# Shaping a minibinder for SsrA-binding protein

The target is bacterial SsrA-binding protein: MPTLATNPRAKYDYHILETYEAGLVLTGYEVKAIKTGLISLKGSYVAIKNEEVWLINAFIPPYQPKNTPADYQPDRTRKLLLNKKEIKGLIGRSKQKGLTLIPLRVYTKKGKIKLGFALGRGKKQFDKRRKIKERENKRTIDRALREK

The starting minibinder is: ELLFFNKNFAMFRLSKKIAKKVKKKFKKNPKVDIIYPFKLKGKWRLFIIFKKGLSSKEIKKLLKEIIKYVKKQ

Here is the predicted structure of the unmutated complex.
Amino acid sequence: MPTLATNPRAKYDYHILETYEAGLVLTGYEVKAIKTGLISLKGSYVAIKNEEVWLINAFIPPYQPKNTPADYQPDRTRKLLLNKKEIKGLIGRSKQKGLTLIPLRVYTKKGKIKLGFALGRGKKQFDKRRKIKERENKRTIDRALREK
Amino acid sequence: ELLFFNKNFAMFRLSKKIAKKVKKKFKKNPKVDIIYPFKLKGKWRLFIIFKKGLSSKEIKKLLKEIIKYVKKQ
């Protein structure tokens, strides 16, 4: 299966408990962009709202500006397509404390674009490391500003 | 300002005027497939889509050339 994009940071931050495959609701110009590899999963996540599953902050740049509506949002929220059994399972599991839905990769399967995502738990020593990582990210930005 | 890049594309935050100058300078560059300014959430961006098969080093070199050109403007 050709992989079009990955989210390599997911496995650094989480123990992967279960993986899922979903379709995506996309426009024609988004399909064209993704099939040429024009998608970034950096900073993206999966969320459940009103019993639907959504990919948030995935970035699909305009492939050709002439062929893209002027009001297109490259980081728009996109609906994921899953069967009802999977959605019900995700709703139940996602309510558990410490579990997160993480995009893993975008690929093609039989000509259709799919998202691989996971139910993951922050690594065991990581409740403290997550707080430290958040402080380190802030300090990294602050340090870069001071080094000037 | 370079906002992000990967093996396939990059995005800069630039004024409309500078983004158009960069597009004109680099649109025929052999490493560039497509380059265009685009307004996103009220702010101008420059998108650059690379030719297929560029190495990480080639991409970084192209981006450094663009940054150097922007700083001269």

All structures and effects on binding described here are computed predictions, not measurements.

## The sheet facing target F59

What does F4->Q/M11->S do to a binder whose F4 and M11 both rest against target F59? It is predicted to strengthen binding, and the variant becomes the current lead. Q4 still meets F59, while S11 makes no lasting contact, so this patch may not need both large hydrophobic side chains.

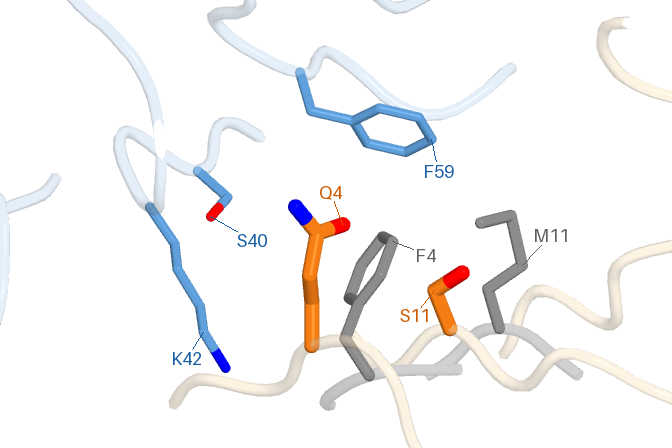
F4->Q/M11->S near target S40, K42 and F59, with old side chains gray, new ones orange and target residues blue. Only one of the repeated predictions is pictured each time, with dashes for its possible hydrogen bonds; a bond that most other predictions lack is treated as absent in the text.

Binder F47 lies against target F59, P61 and P62, and I49 against L38 and Y63, so how does F47->R/I49->F fare? Predicted binding weakens sharply, and the current lead stays. No reliable pose emerges; a charge among nonpolar rings, or crowding at position 49, could be responsible.

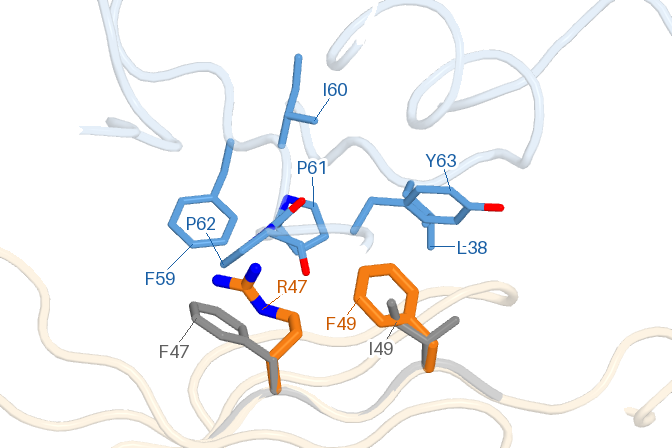
F47->R/I49->F laid onto the earlier pose, near target L38, F59 and P61.

## Along the target's loops

What about F38->W/L40->V, where binder F38 touches target P62 and P74, and L40 touches P74? The pair is predicted to strengthen binding and is carried forward. W38 spreads across target P62, P65, T68, P69, A70 and Y72 and hydrogen-bonds to the Y72 backbone, while V40 retains P74. Tryptophan's broad ring and NH group plausibly suit this proline-rich loop, though neither change is tested alone.

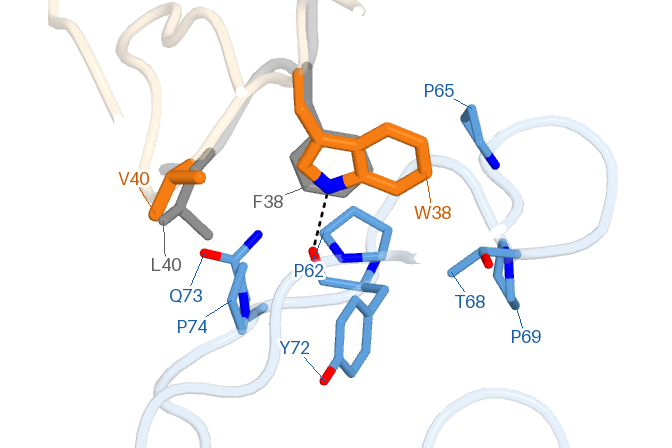
F38->W/L40->V near target P62, Y72 and P74, with the old binder laid onto the new pose.

Binder F5 touches target I141, and F9 nestles among L38, I39, S40, F59 and P61. What follows from F5->I/F9->V? Modelled binding weakens, so neither change is kept. I5 meets target F59, V9 reaches only L38 and P61, and binder N8 loses its hydrogen bond to target G37. Valine may be too small for this site.

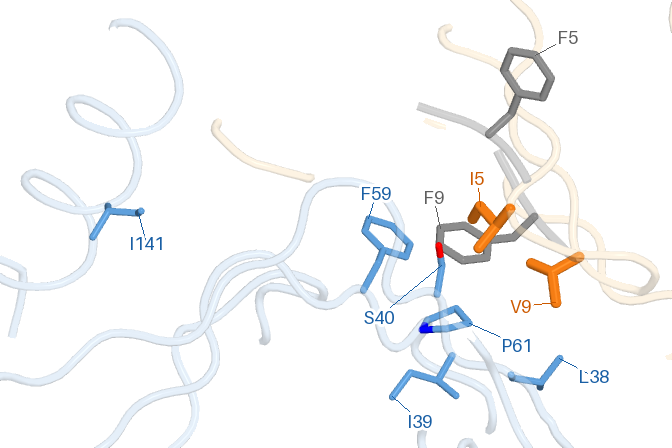
F5->I/F9->V near target L38, F59, P61 and I141.

Suppose Q4->F/W38->F restores two starting residues, replacing the glutamine on target F59 and the tryptophan along the P62–Y72 loop? This is predicted to weaken binding and is set aside. F4 meets target S40 instead, and F38 lacks P65, P69 and the bond to Y72, consistent with tryptophan being the better fit.

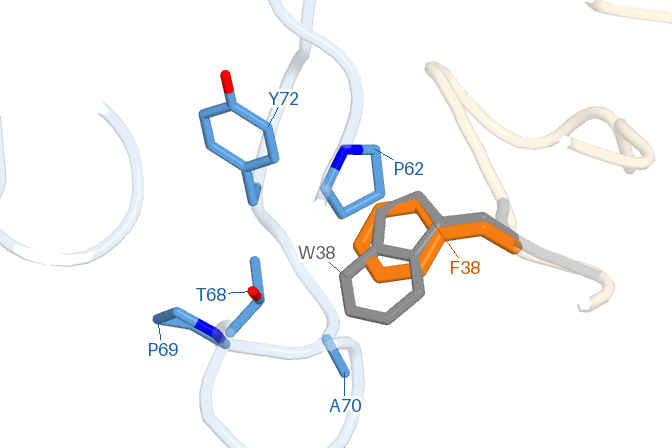
W38->F near target P62, T68 and Y72, with the old binder laid onto the new pose.

How does F9->L/I49->T affect two binder residues that share target L38, with F9 also against P61 and I49 against Y63? Binding is predicted to weaken greatly, leaving the current lead in place. The pose is too uncertain to read, but smaller side chains probably cover this nonpolar patch less well.

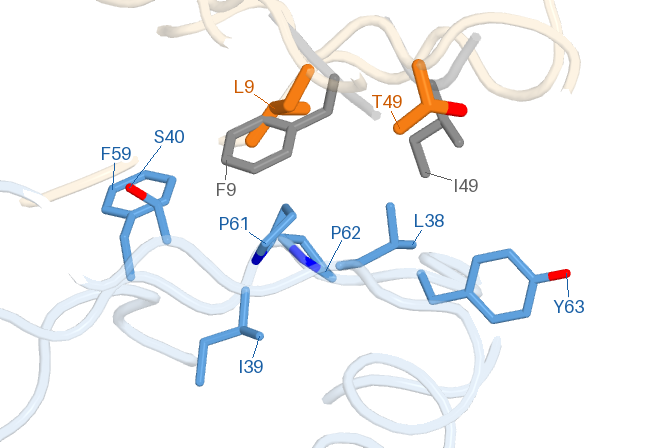
F9->L/I49->T laid onto the earlier pose, near target L38, P61 and Y63.

## The rim and the central strands

Does E1->D/D33->A matter, given that binder E1 only grazes target L145, and D33 only grazes Y63? Predicted binding is essentially unchanged, and the changes are not adopted. Neither new residue holds a steady contact, suggesting these positions contribute little.

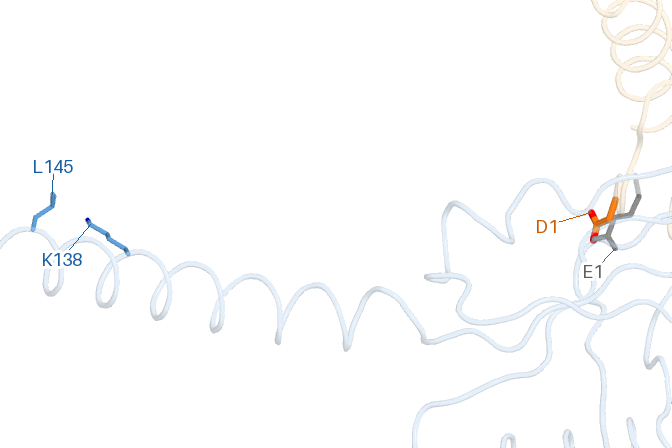
E1->D near target K138 and L145.

Binder F5 touches target I141, while K41 forms a salt bridge with D75 and a backbone hydrogen bond to Q73. What does F5->W/K41->R bring? It is predicted to strengthen binding, and both changes join the current lead. W5 has no persistent contact, whereas R41 keeps both links and also lies against D75. Arginine's broader charged group may help, although W5 could contribute indirectly.

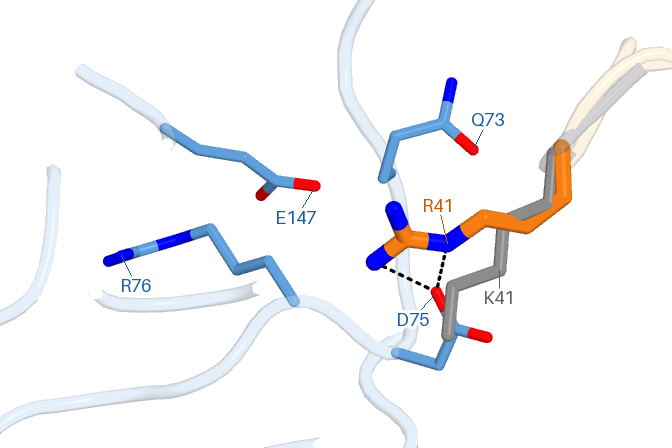
K41->R near target Q73 and D75, with the old binder laid onto the new pose.

What happens with F47->Y/I49->E, when binder F47 contacts target F59, P61, P62 and P74, and I49 contacts L38? Modelled binding becomes far weaker, and the pair is dropped. There is no dependable pose, though burying a carboxylate beside leucine would likely be costly.

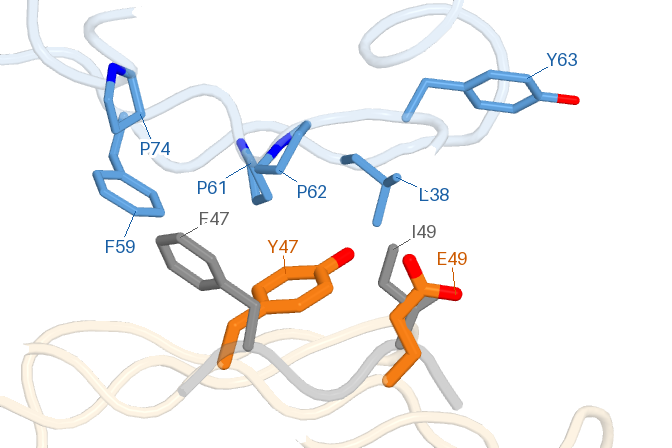
F47->Y/I49->E near target L38, F59, P61 and P62.

Binder K39 brushes target Y72 and Q73, and R41 pairs with D75, so where does K39->R/R41->G lead? It is predicted to weaken binding and is not retained. R39 remains peripheral, and G41 keeps the backbone bond to Q73 but cannot form the salt bridge, the likeliest cost.

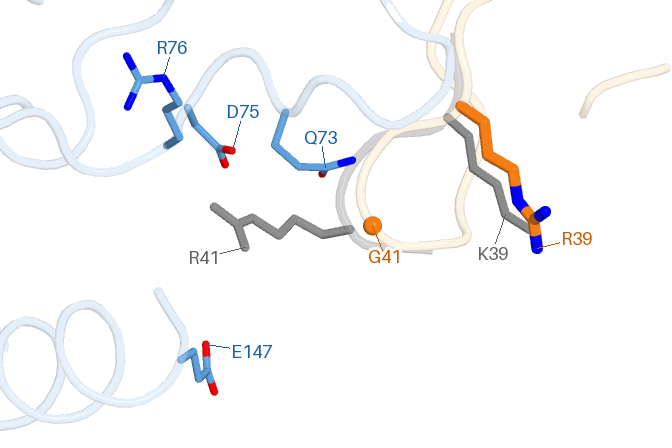
K39->R/R41->G near target Q73 and D75.

## Around target S40, F59 and P61

What comes of Q4->Y/F9->V, with binder Q4 on target F59 and F9 spanning the L38 and P61 loops? Predicted binding weakens markedly, so the current lead stands. Y4 hydrogen-bonds to target S40, but V9 holds only P61, and binder N8 loses target G37. As in the earlier valine trial, shrinking position 9 seems to unsettle its neighbour.

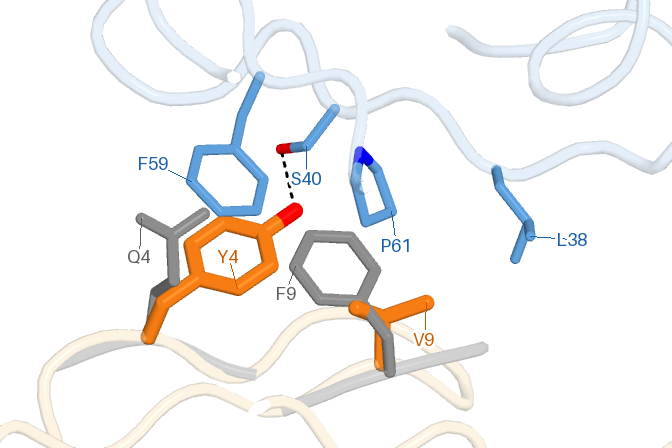
Q4->Y/F9->V near target S40, F59 and P61, with the old binder laid onto the new pose.

Binder F47 sits against target F59, P61, P62 and P74, while the binder's helical K64 and K71 have no stable target contact. How does F47->N/K64->R/K71->E turn out? It is predicted to strengthen binding greatly, and all three changes are kept. N47 only skims the target, but binder L3 gains a backbone bond to target K42, Q4 reaches S40, and S11 reaches F59. A smaller residue may let the sheet settle differently, though the helix changes could also matter.

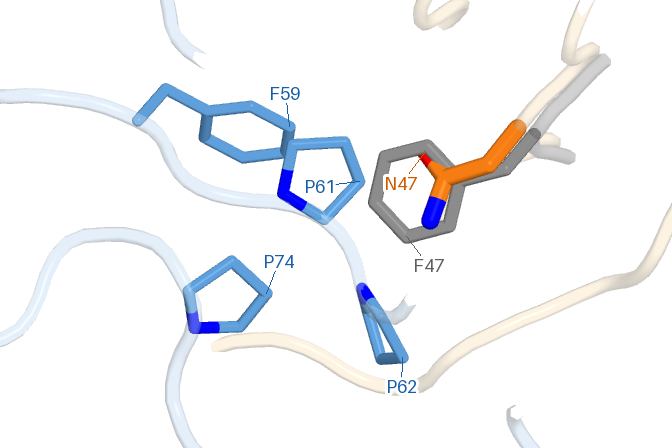
F47->N near target F59, P61, P62 and P74.

With binder Q4 now on target S40 and F59, and S11 on F59, what does Q4->I/S11->I do? Binding is predicted to weaken, and the variant is discarded. Both isoleucines touch F59, but position 4 loses S40 and binder L3 loses its bond to target K42. Extra bulk at position 11 may hold the sheet away.

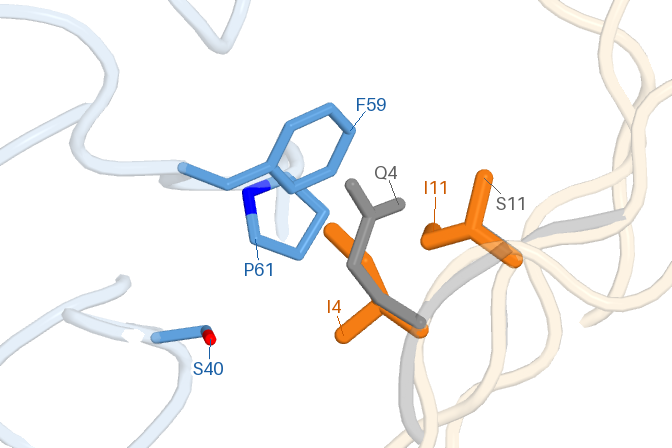
Q4->I/S11->I near target S40, F59 and P61, with the old binder laid onto the new pose.

And S11->G/R41->E/N47->L, where binder S11 meets target F59, R41 pairs with D75, and N47 skims F59, P61 and P62? Computed binding weakens severely, and the current lead remains. No trustworthy pose is available. Repulsion between E41 and target D75 is plausible, but cannot be separated from the other changes.

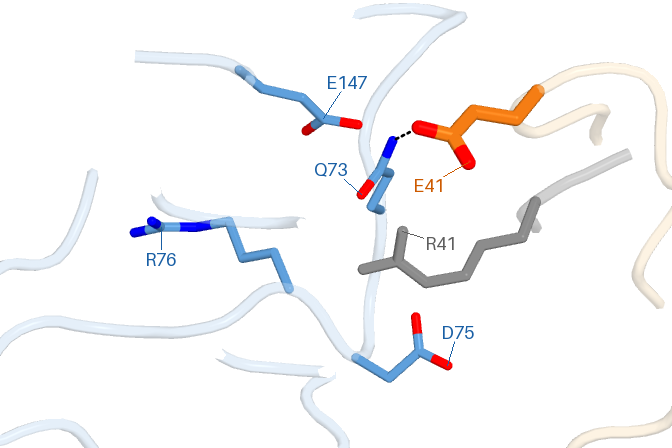
R41->E near target Q73, D75 and R76.

## The first strand and the contact with target Y63

Binder E1 has no regular partner, Q4 touches target S40 and F59, and I34 touches Y63. What is the effect of E1->Q/Q4->I/I34->Q? Predicted binding strengthens, making this the current lead. Q1 stays free, I4 keeps both contacts, and Q34 hydrogen-bonds to the Y63 backbone, which may explain the gain. Isoleucine thus appears acceptable at position 4 when position 11 is serine.

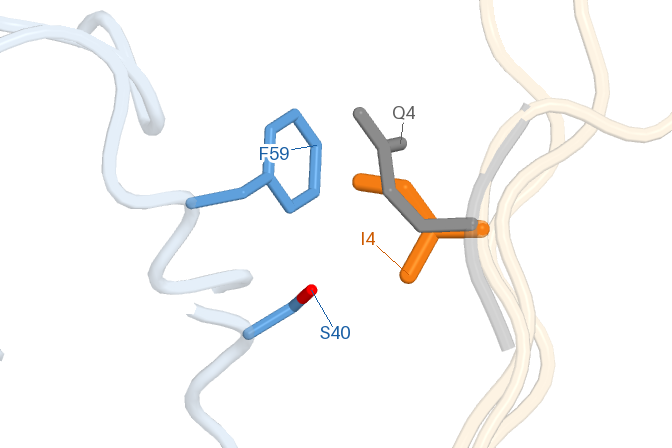
Q4->I near target S40 and F59, with the old binder laid onto the new pose.

What if Q34->W/N47->L replaces the binder amides that bond to target Y63 and skim F59, P61 and P62? The pair is predicted to weaken binding and is left behind. W34 rests on target P65 and L47 on F59, apparently without making up for the lost hydrogen bond.

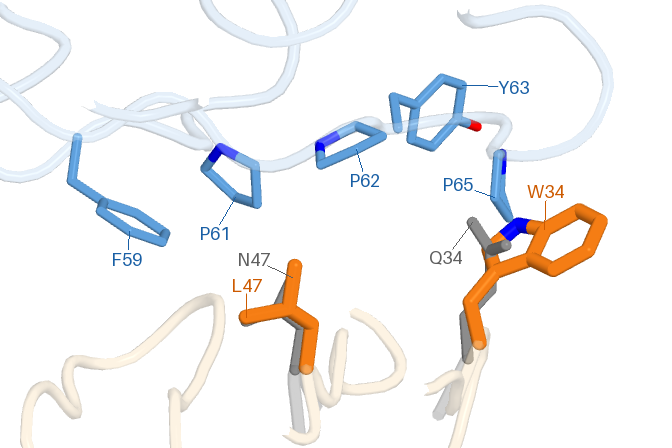
Q34->W/N47->L near target F59, Y63 and P65.

Binder L3 bonds through its backbone to target K42, and I4 lies on S40 and F59, so how does L3->K/I4->T compare? Modelled binding stays about level, and the current lead is retained. K3 preserves the backbone bond, which needs no particular side chain. T4 gives up F59 for a hydrogen bond to S40, perhaps an even trade.

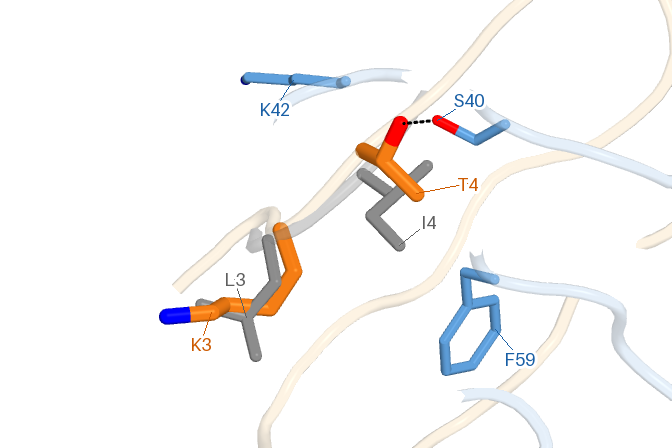
L3->K/I4->T near target S40, K42 and F59.

## Between target L38 and P61

What does N6->L/F9->Y/Q34->M do, given that binder N6 and Q34 bond to the backbones of target I39 and Y63, and F9 sits between L38 and P61? Binding is predicted to weaken substantially, so none is kept. The pose shifts, both bonds vanish, and Y9 loses I39 and S40. Bonds to target G37 and K42 also go. L6 and M34 find packing contacts, but these probably cannot replace the polar ones.

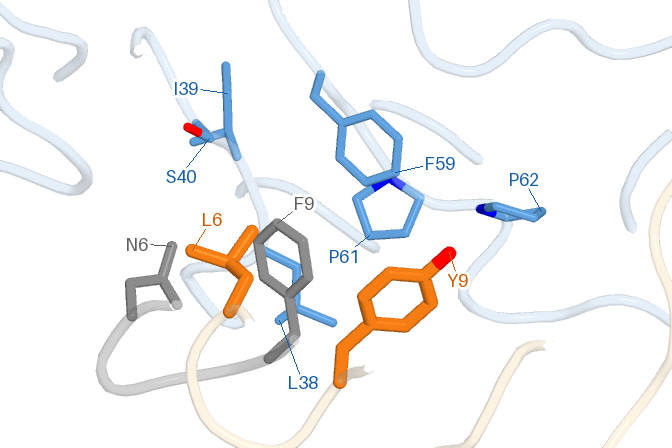
N6->L/F9->Y near target L38, I39, S40 and P61.

How about F9->Y/Q34->E, which alters that same ring and the partner of target Y63 while leaving binder N6 alone? Predicted binding is again much weaker, and the current lead holds. Y9 touches only target L38 and P61, and E34 meets Y63 without a hydrogen bond. The added hydroxyl may fit poorly, and charged glutamate cannot donate to a backbone carbonyl.

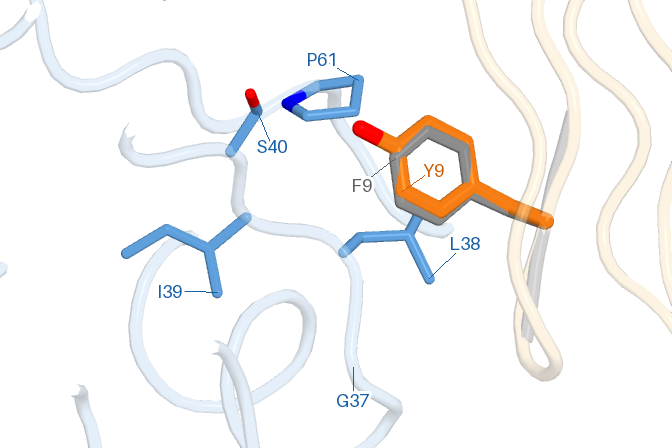
F9->Y near target L38, I39 and P61, with the old binder laid onto the new pose.

## The whole interface

The best design is the one produced by E1->Q/Q4->I/I34->Q, with a confidently modelled interface and far stronger predicted binding than the start: QLLIWNKNFASFRLSKKIAKKVKKKFKKNPKVDQIYPWKVRGKWRLNIIFKKGLSSKEIKKLLREIIKYVEKQ

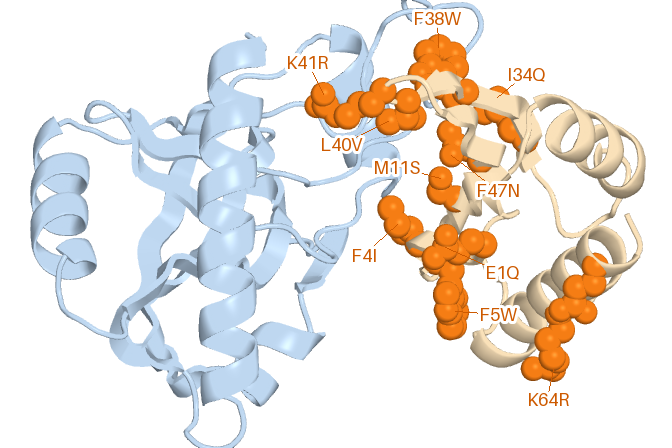
The final complex, with the target pale blue, the binder pale orange and side chains that differ from the start as orange spheres.

The predictions favor a binder sheet that combines well-placed rings with hydrogen bonds to the backbone of the target's loops. Binder F9 spans target L38, F59 and P61, while Y36 and W38 cover the proline-rich stretch from P62 to P74. Smaller hydrophobic residues fill in, with binder I49 on target L38 and V40 on P74. The amides of binder N6, N8 and Q34 bond to target I39, G37 and Y63, and R41 supplies a positive charge for target D75.

Near target F59, the favored design has small polar residues at binder positions 11 and 47, while position 4 accepts several kinds. Because the changes come in groups, single-residue lessons remain inferences. Still, the predictions argue against replacing F9, shrinking W38, removing the positive charge at 41 or the amide at 34, and putting a polar or bulkier residue at 49.